Sequence changes in a nanobody modelled against a Saprospiraceae cupin protein

The target was a cupin domain-containing protein from a Saprospiraceae bacterium, possibly one domain of it: MNVIIHEINEKLKTSDHPVARIFYKSGDSKILLIGFLKGMTLAQHKTHVPAMLVVLSGEVKYIQENKILVLHKYDSQDIPLEVKHEVFAEADSLCMLIKC

The starting binder was a 126-residue nanobody: QVQLQESGGGLVQAGGSLRLSCAASERLTSSSLMGWFRQGPGKEREFAAAILWGGNSTYYADSVKGRFTISRDNDKNTVYLQMNSLKPDDTAVYYCAAVLKIREVEPREAEEYDYWGQGTQVTVSS

The site centred on target strand residues Lys61, Ile63, Ile68, Val70, Glu86 and Phe88, with Glu59, Glu65, Asn66 and Glu90 in nearby loops. The nanobody's CDR1 lay by Lys61 and Glu90, its CDR2 reached from Glu86 to Ile68, and its CDR3 ran alongside target residues 65 to 70. Numbering is sequential along each chain and follows no antibody scheme.

All structures, and every verdict on whether binding rose, fell or held, came from computation rather than measurement. Each mutant was built on and compared with the baseline, the best design up to that point.

(1) S31N+Y59F ranked better than the starting design and became the baseline. In CDR1, Ser31 had hydrogen-bonded to target Glu90; the longer Asn31 rested against it and bonded to target Glu59. In CDR2, removing the Tyr59 hydroxyl cost a bond to the target's Gln64 backbone, but Phe59 lay against target Ile63 and Ile68, a plausible setting for a nonpolar ring.

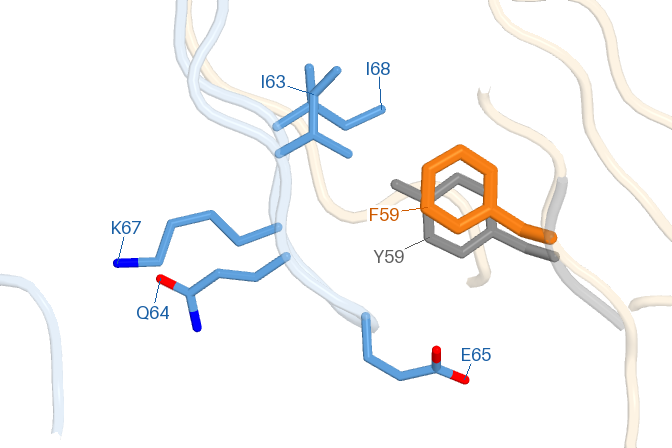
Y59F beside target Ile63, Gln64, Glu65 and Ile68, with the old side chain gray, the new one orange and target residues blue. Throughout, dashed lines are the polar contacts of just the one model drawn; the text counts only contacts that most of the models share.

(2) G54L+S57D was predicted to bind more weakly and was dropped. In CDR2, Gly54 had grazed target Lys61 and Phe88, whereas Leu54 found no lasting contact. Ser57 had touched target Ile63 and hydrogen-bonded to Glu86. Asp57 instead placed a negative charge beside that glutamate, probably exchanging attraction for repulsion.

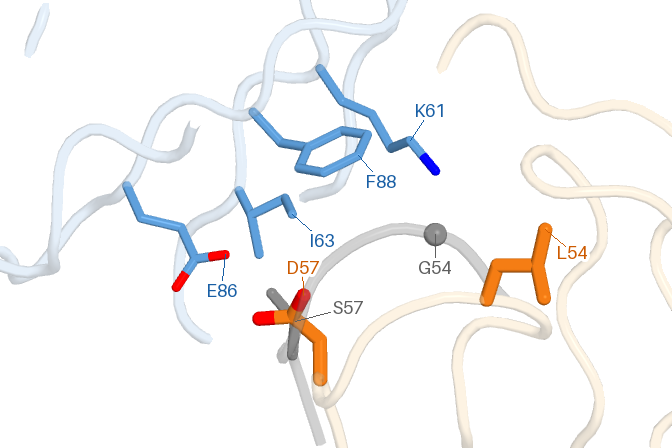
G54L+S57D with target Lys61, Ile63, Glu86 and Phe88.

(3) With S30K+P107T, predicted affinity decreased, and the baseline stood. Lys30 kept the backbone bond to target Lys61 and formed a salt bridge with target Glu59, but lacked the serine's hydrogen bond to Glu90. In CDR3, Thr107 still touched target Ile68 and added bonds to the Asn66 backbone. Binder Arg108, however, lost its salt bridge to target Glu65, which may have outweighed the gains.

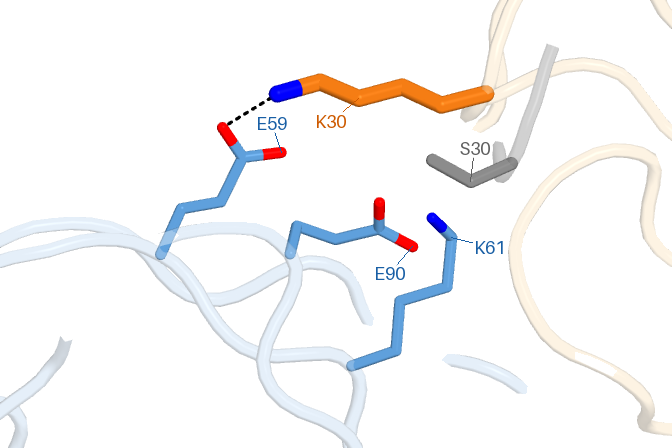
S30K with target Glu59, Lys61 and Glu90.

(4) L52Y+R103K ranked worse and was discarded. Tyr52 in CDR2 retained the leucine's contacts with target Lys61, Ile63 and Ile68 and added Phe88, while Lys103 in CDR3 preserved the backbone pairing with target Val70. Binder Asn31 switched from target Glu59 to Lys61, and binder Ile102 left Val70, so the larger ring may have shifted the fit.

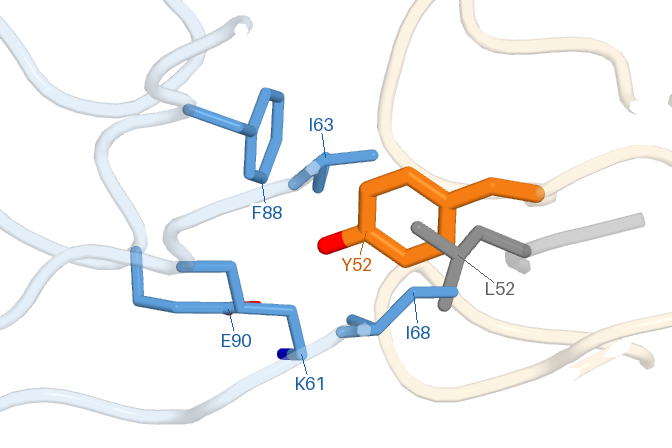
L52Y among target Lys61, Ile63, Ile68 and Phe88.

(5) I102Y+R103N caused a large decrease in predicted affinity and was not kept. Like the isoleucine, Tyr102 lay on target Ile68 and Val70, and it added a hydrogen bond to Lys61. Asn103 maintained the backbone pairing. The lost contacts, binder Asn31 with target Glu59 and binder Leu52 with target Lys61, hardly explained so steep a fall.

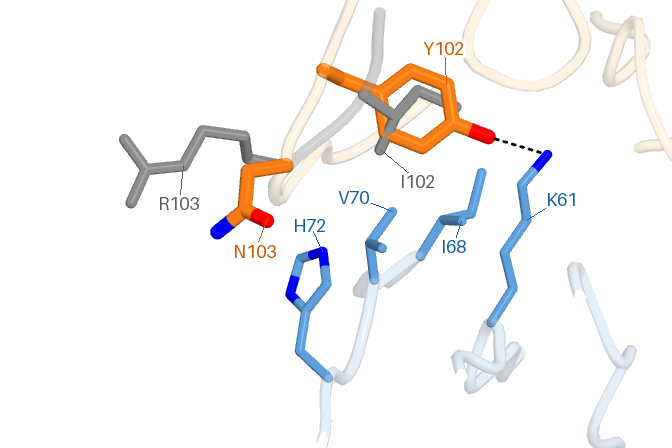
I102Y+R103N with target Lys61, Ile68, Val70 and His72.

(6) S30D+I102R ranked far worse and was rejected. No reliable bound arrangement emerged, so its contacts could not be read. Judging from the baseline, Asp30 would have faced the like charge of target Glu90, and Arg102 would have brought a charge onto the nonpolar Ile68 and Val70. Either could have been disruptive.

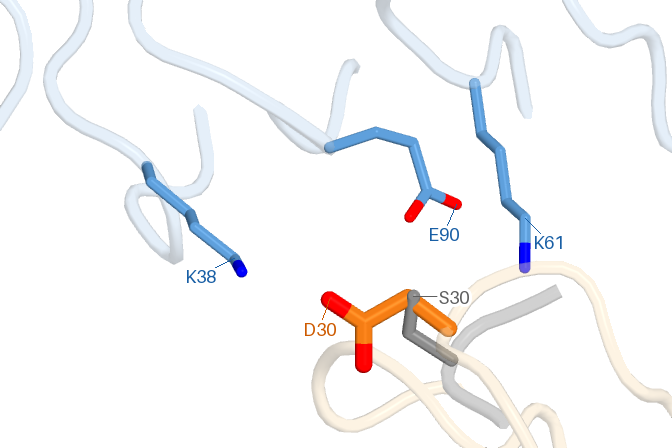
S30D near target Lys38, Lys61 and Glu90.

(7) L28I+F59Y was predicted to bind more weakly, leaving the baseline in place. Neither leucine nor isoleucine at CDR1 position 28 engaged the target consistently. The restored Tyr59 touched target Glu65 and Ile68 but not Ile63, and binder Asn31 lost its bond to target Glu59. Together with mutant 1, this suggested that position 59 did better without a hydroxyl.

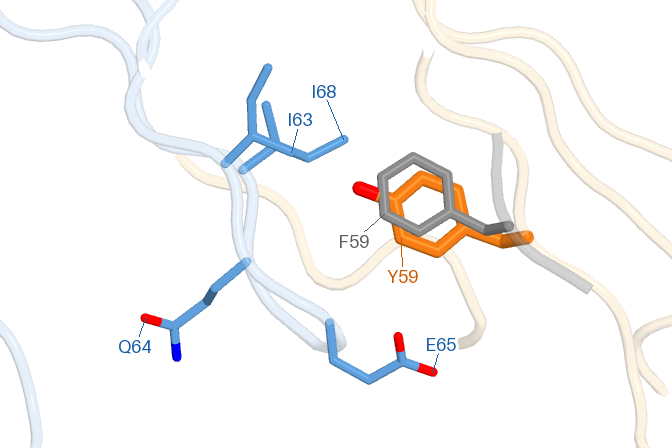
F59Y with target Ile63, Gln64, Glu65 and Ile68.

(8) Predicted affinity increased with I102V+E106N, and both CDR3 edits were carried forward. The smaller Val102 gave up target Val70 but held Ile68, which binder Leu33 now also reached. Glu106 had only brushed target Asn66, whereas Asn106 settled against it. Removing a negative charge near target Glu65 may also have helped.

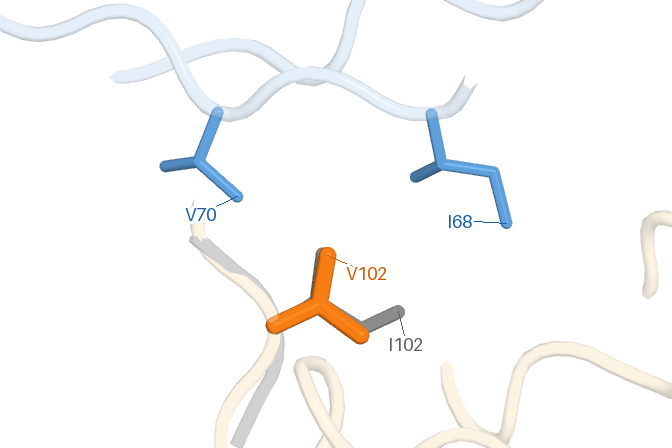
I102V beside target Ile68 and Val70.

(9) R103A+N106E ranked far worse and was abandoned. Ala103 still paired with the target's Val70 backbone, and the restored Glu106 again scarcely reached Asn66. Binder Arg108 now bonded to target Asn66 through its backbone instead of its side chain. These modest shifts did not account for the size of the drop; losing a positive charge and adding a negative one near an acidic site might have contributed.

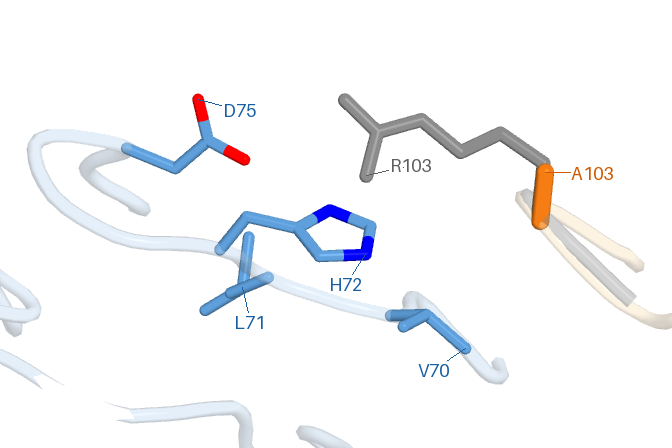
R103A with target Val70, Leu71, His72 and Asp75.

(10) For S30D+R103Q, predicted affinity decreased, so the baseline was retained. Asp30 kept the backbone bond to target Lys61 but replaced the serine's bond to Glu90 with a likely repulsion. Binder Asn31 also lost target Glu59. Gln103 added a second bond to the target's Val70 backbone, without rescuing the mutant.

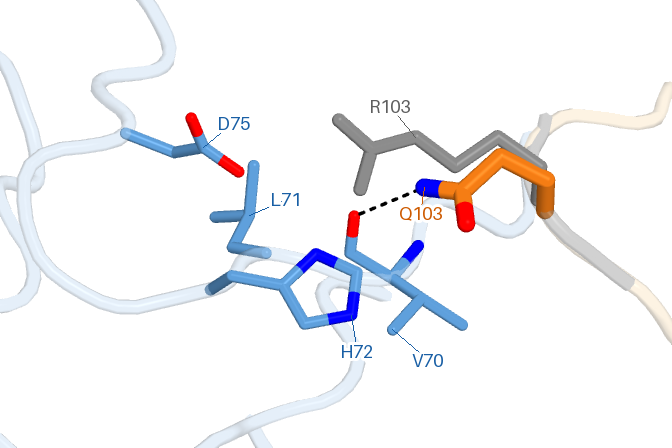
R103Q with target Val70, Leu71, His72 and Asp75.

(11) R103L+P107L was predicted to bind more weakly and was set aside. Leu103 preserved the pairing with target Val70. Leu107 added target Lys67 to the proline's contacts with Asn66 and Ile68, and bonded to the Asn66 backbone, as a residue with a free amide hydrogen can. Meanwhile binder Asn106 left target Asn66, and binder Gly54 lost its backbone bond to target Lys61. Proline's rigidity may have helped position the loop.

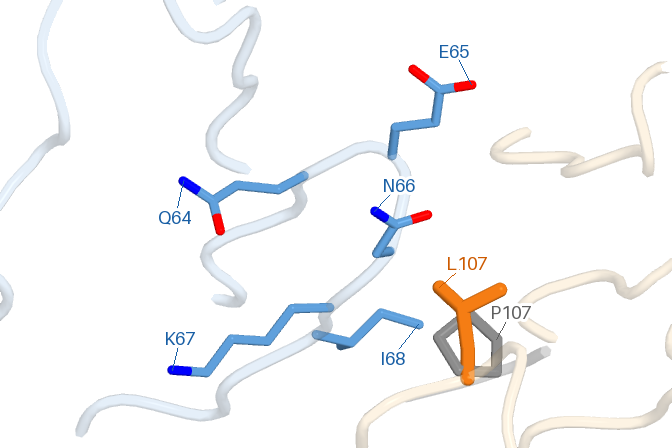
P107L alongside target residues Gln64 to Ile68.

(12) G55L+F59N ranked worse and was not adopted. In CDR2, Leu55 made fuller contact with target Phe88 than glycine had. Asn59 bonded to the target's Glu65 backbone but gave up the ring's contacts with Ile63 and Ile68, probably a poor exchange on a nonpolar patch. Binder Gly54 and Arg108 also lost bonds, to target Lys61 and the Glu65 backbone respectively.

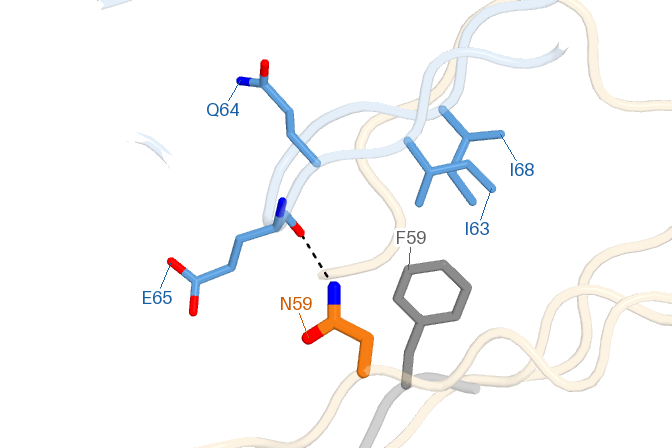
F59N with target Ile63, Gln64, Glu65 and Ile68.

(13) G54Y+V105I decreased predicted affinity, and the baseline remained. Tyr54 reached target Lys38 and Phe88 but forfeited the glycine's backbone bond to Lys61, and binder Asn31 lost target Glu59. In CDR3, Ile105 reproduced the valine's backbone pairing and side-chain contact with target Ile68. Bulk at position 54 therefore seemed the likelier cause.

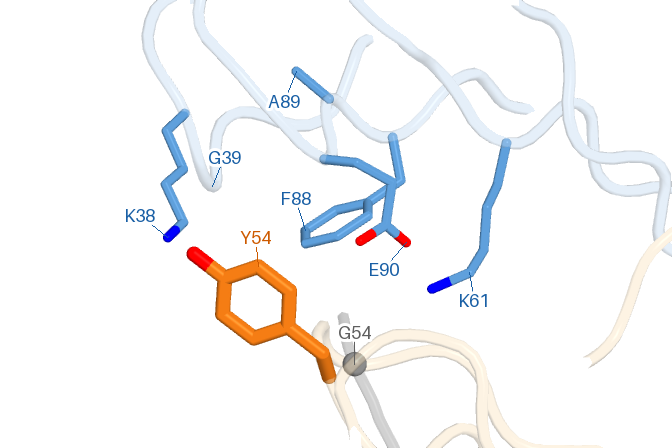
G54Y near target Lys38, Lys61, Phe88 and Glu90.

(14) S30Q+G54T left predicted affinity about unchanged and did not replace the baseline. Gln30 retained the backbone bond to target Lys61 but merely rested against Glu90. Thr54 traded the glycine's backbone bond for side-chain bonds to target Lys61 and Glu90, perhaps compensating for the bond that Ser30 had supplied.

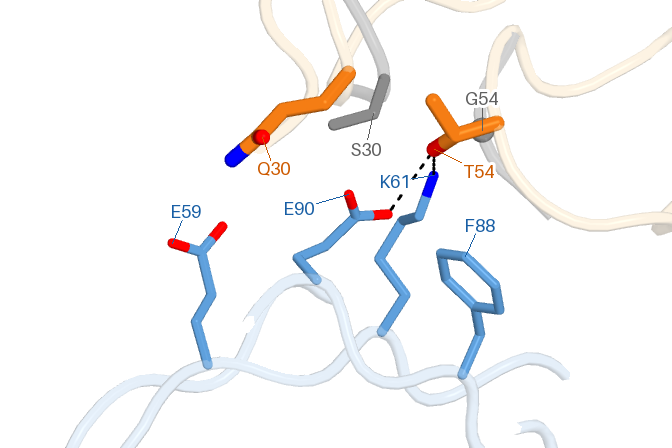
S30Q+G54T with target Glu59, Lys61, Phe88 and Glu90.

(15) L52P+N56A was predicted to bind more tightly and became the baseline. Pro52 only skimmed target Lys61, Ile63 and Ile68, where leucine had sat firmly. However, Ala56, replacing an asparagine with no stable contact, bonded through its backbone to target Glu86, as did binder Ser57. Binder Ser30 gained target Phe88, and Asn31 moved from target Glu59 to Glu90. A reshaped CDR2 may have presented its backbone better.

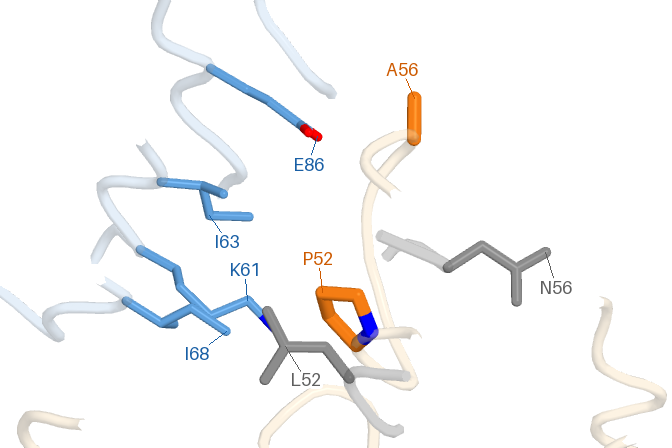
L52P+N56A with target Lys61, Ile63, Ile68 and Glu86.

(16) F59M+E111K ranked better, and both edits were kept. The flexible, nonpolar Met59 held target Glu65 and Ile68 but released Ile63, which binder Pro52 now engaged. Binder Arg108 also settled against target Asn66. CDR3 position 111 had no persistent target contact before or after, although its charge reversal may have suited the acidic site at a distance.

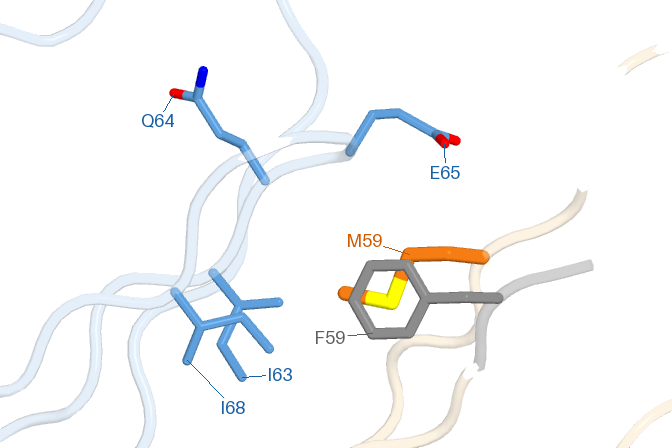
F59M with target Ile63, Gln64, Glu65 and Ile68.

(17) With P52T+R103L, predicted affinity decreased, and neither edit was retained. Thr52 touched target Ile63 as proline had, and Leu103 kept the backbone pairing with target Val70. The contacts offered no explanation; loss of proline's stiffness or of arginine's charge remained possible causes.

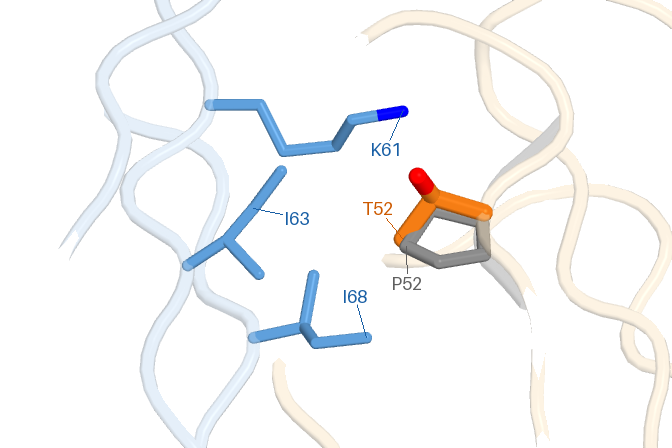
P52T beside target Lys61, Ile63 and Ile68.

Mutant 16 was the best design overall. It carried S31N+L52P+N56A+Y59M+I102V+E106N+E111K, ranked far better than the start and had a confidently predicted interface.

Its sequence was: QVQLQESGGGLVQAGGSLRLSCAASERLTSNSLMGWFRQGPGKEREFAAAIPWGGASTMYADSVKGRFTISRDNDKNTVYLQMNSLKPDDTAVYYCAAVLKVREVNPREAKEYDYWGQGTQVTVSS

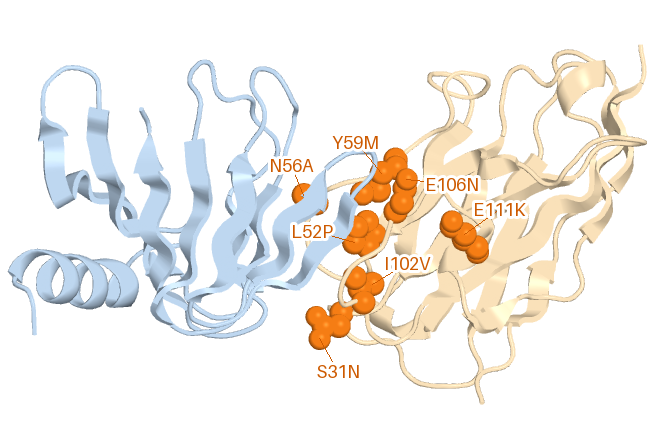
The final complex, with the target pale blue, the binder pale orange and side chains differing from the start as orange spheres.

Because edits always came in pairs, the preferences of individual positions remained inferences. The predictions favored a CDR3 that paired its backbone with target Ile68 and Val70 through positions 105 and 103. Around Ile63 and Ile68 they favored nonpolar side chains: proline at binder position 52, methionine or phenylalanine at 59, valine at 102 and 105, and proline at 107. At the target's Glu65 and Asn66 loop, they favored neutral Asn106 and the salt bridge from Arg108. Every mutant that replaced binder Arg103 ranked worse, even though its backbone pairing survived.

Near target Lys61, Glu86 and Glu90, the predictions favored small residues that hydrogen-bonded through a hydroxyl or the backbone, namely binder Ser30, Gly54, Ala56 and Ser57. They weighed against acidic side chains at 30 and 57, large ones at 54 and 102, tyrosine at 52 and polar groups at 59. Additional contacts alone were no reliable guide to a better rank.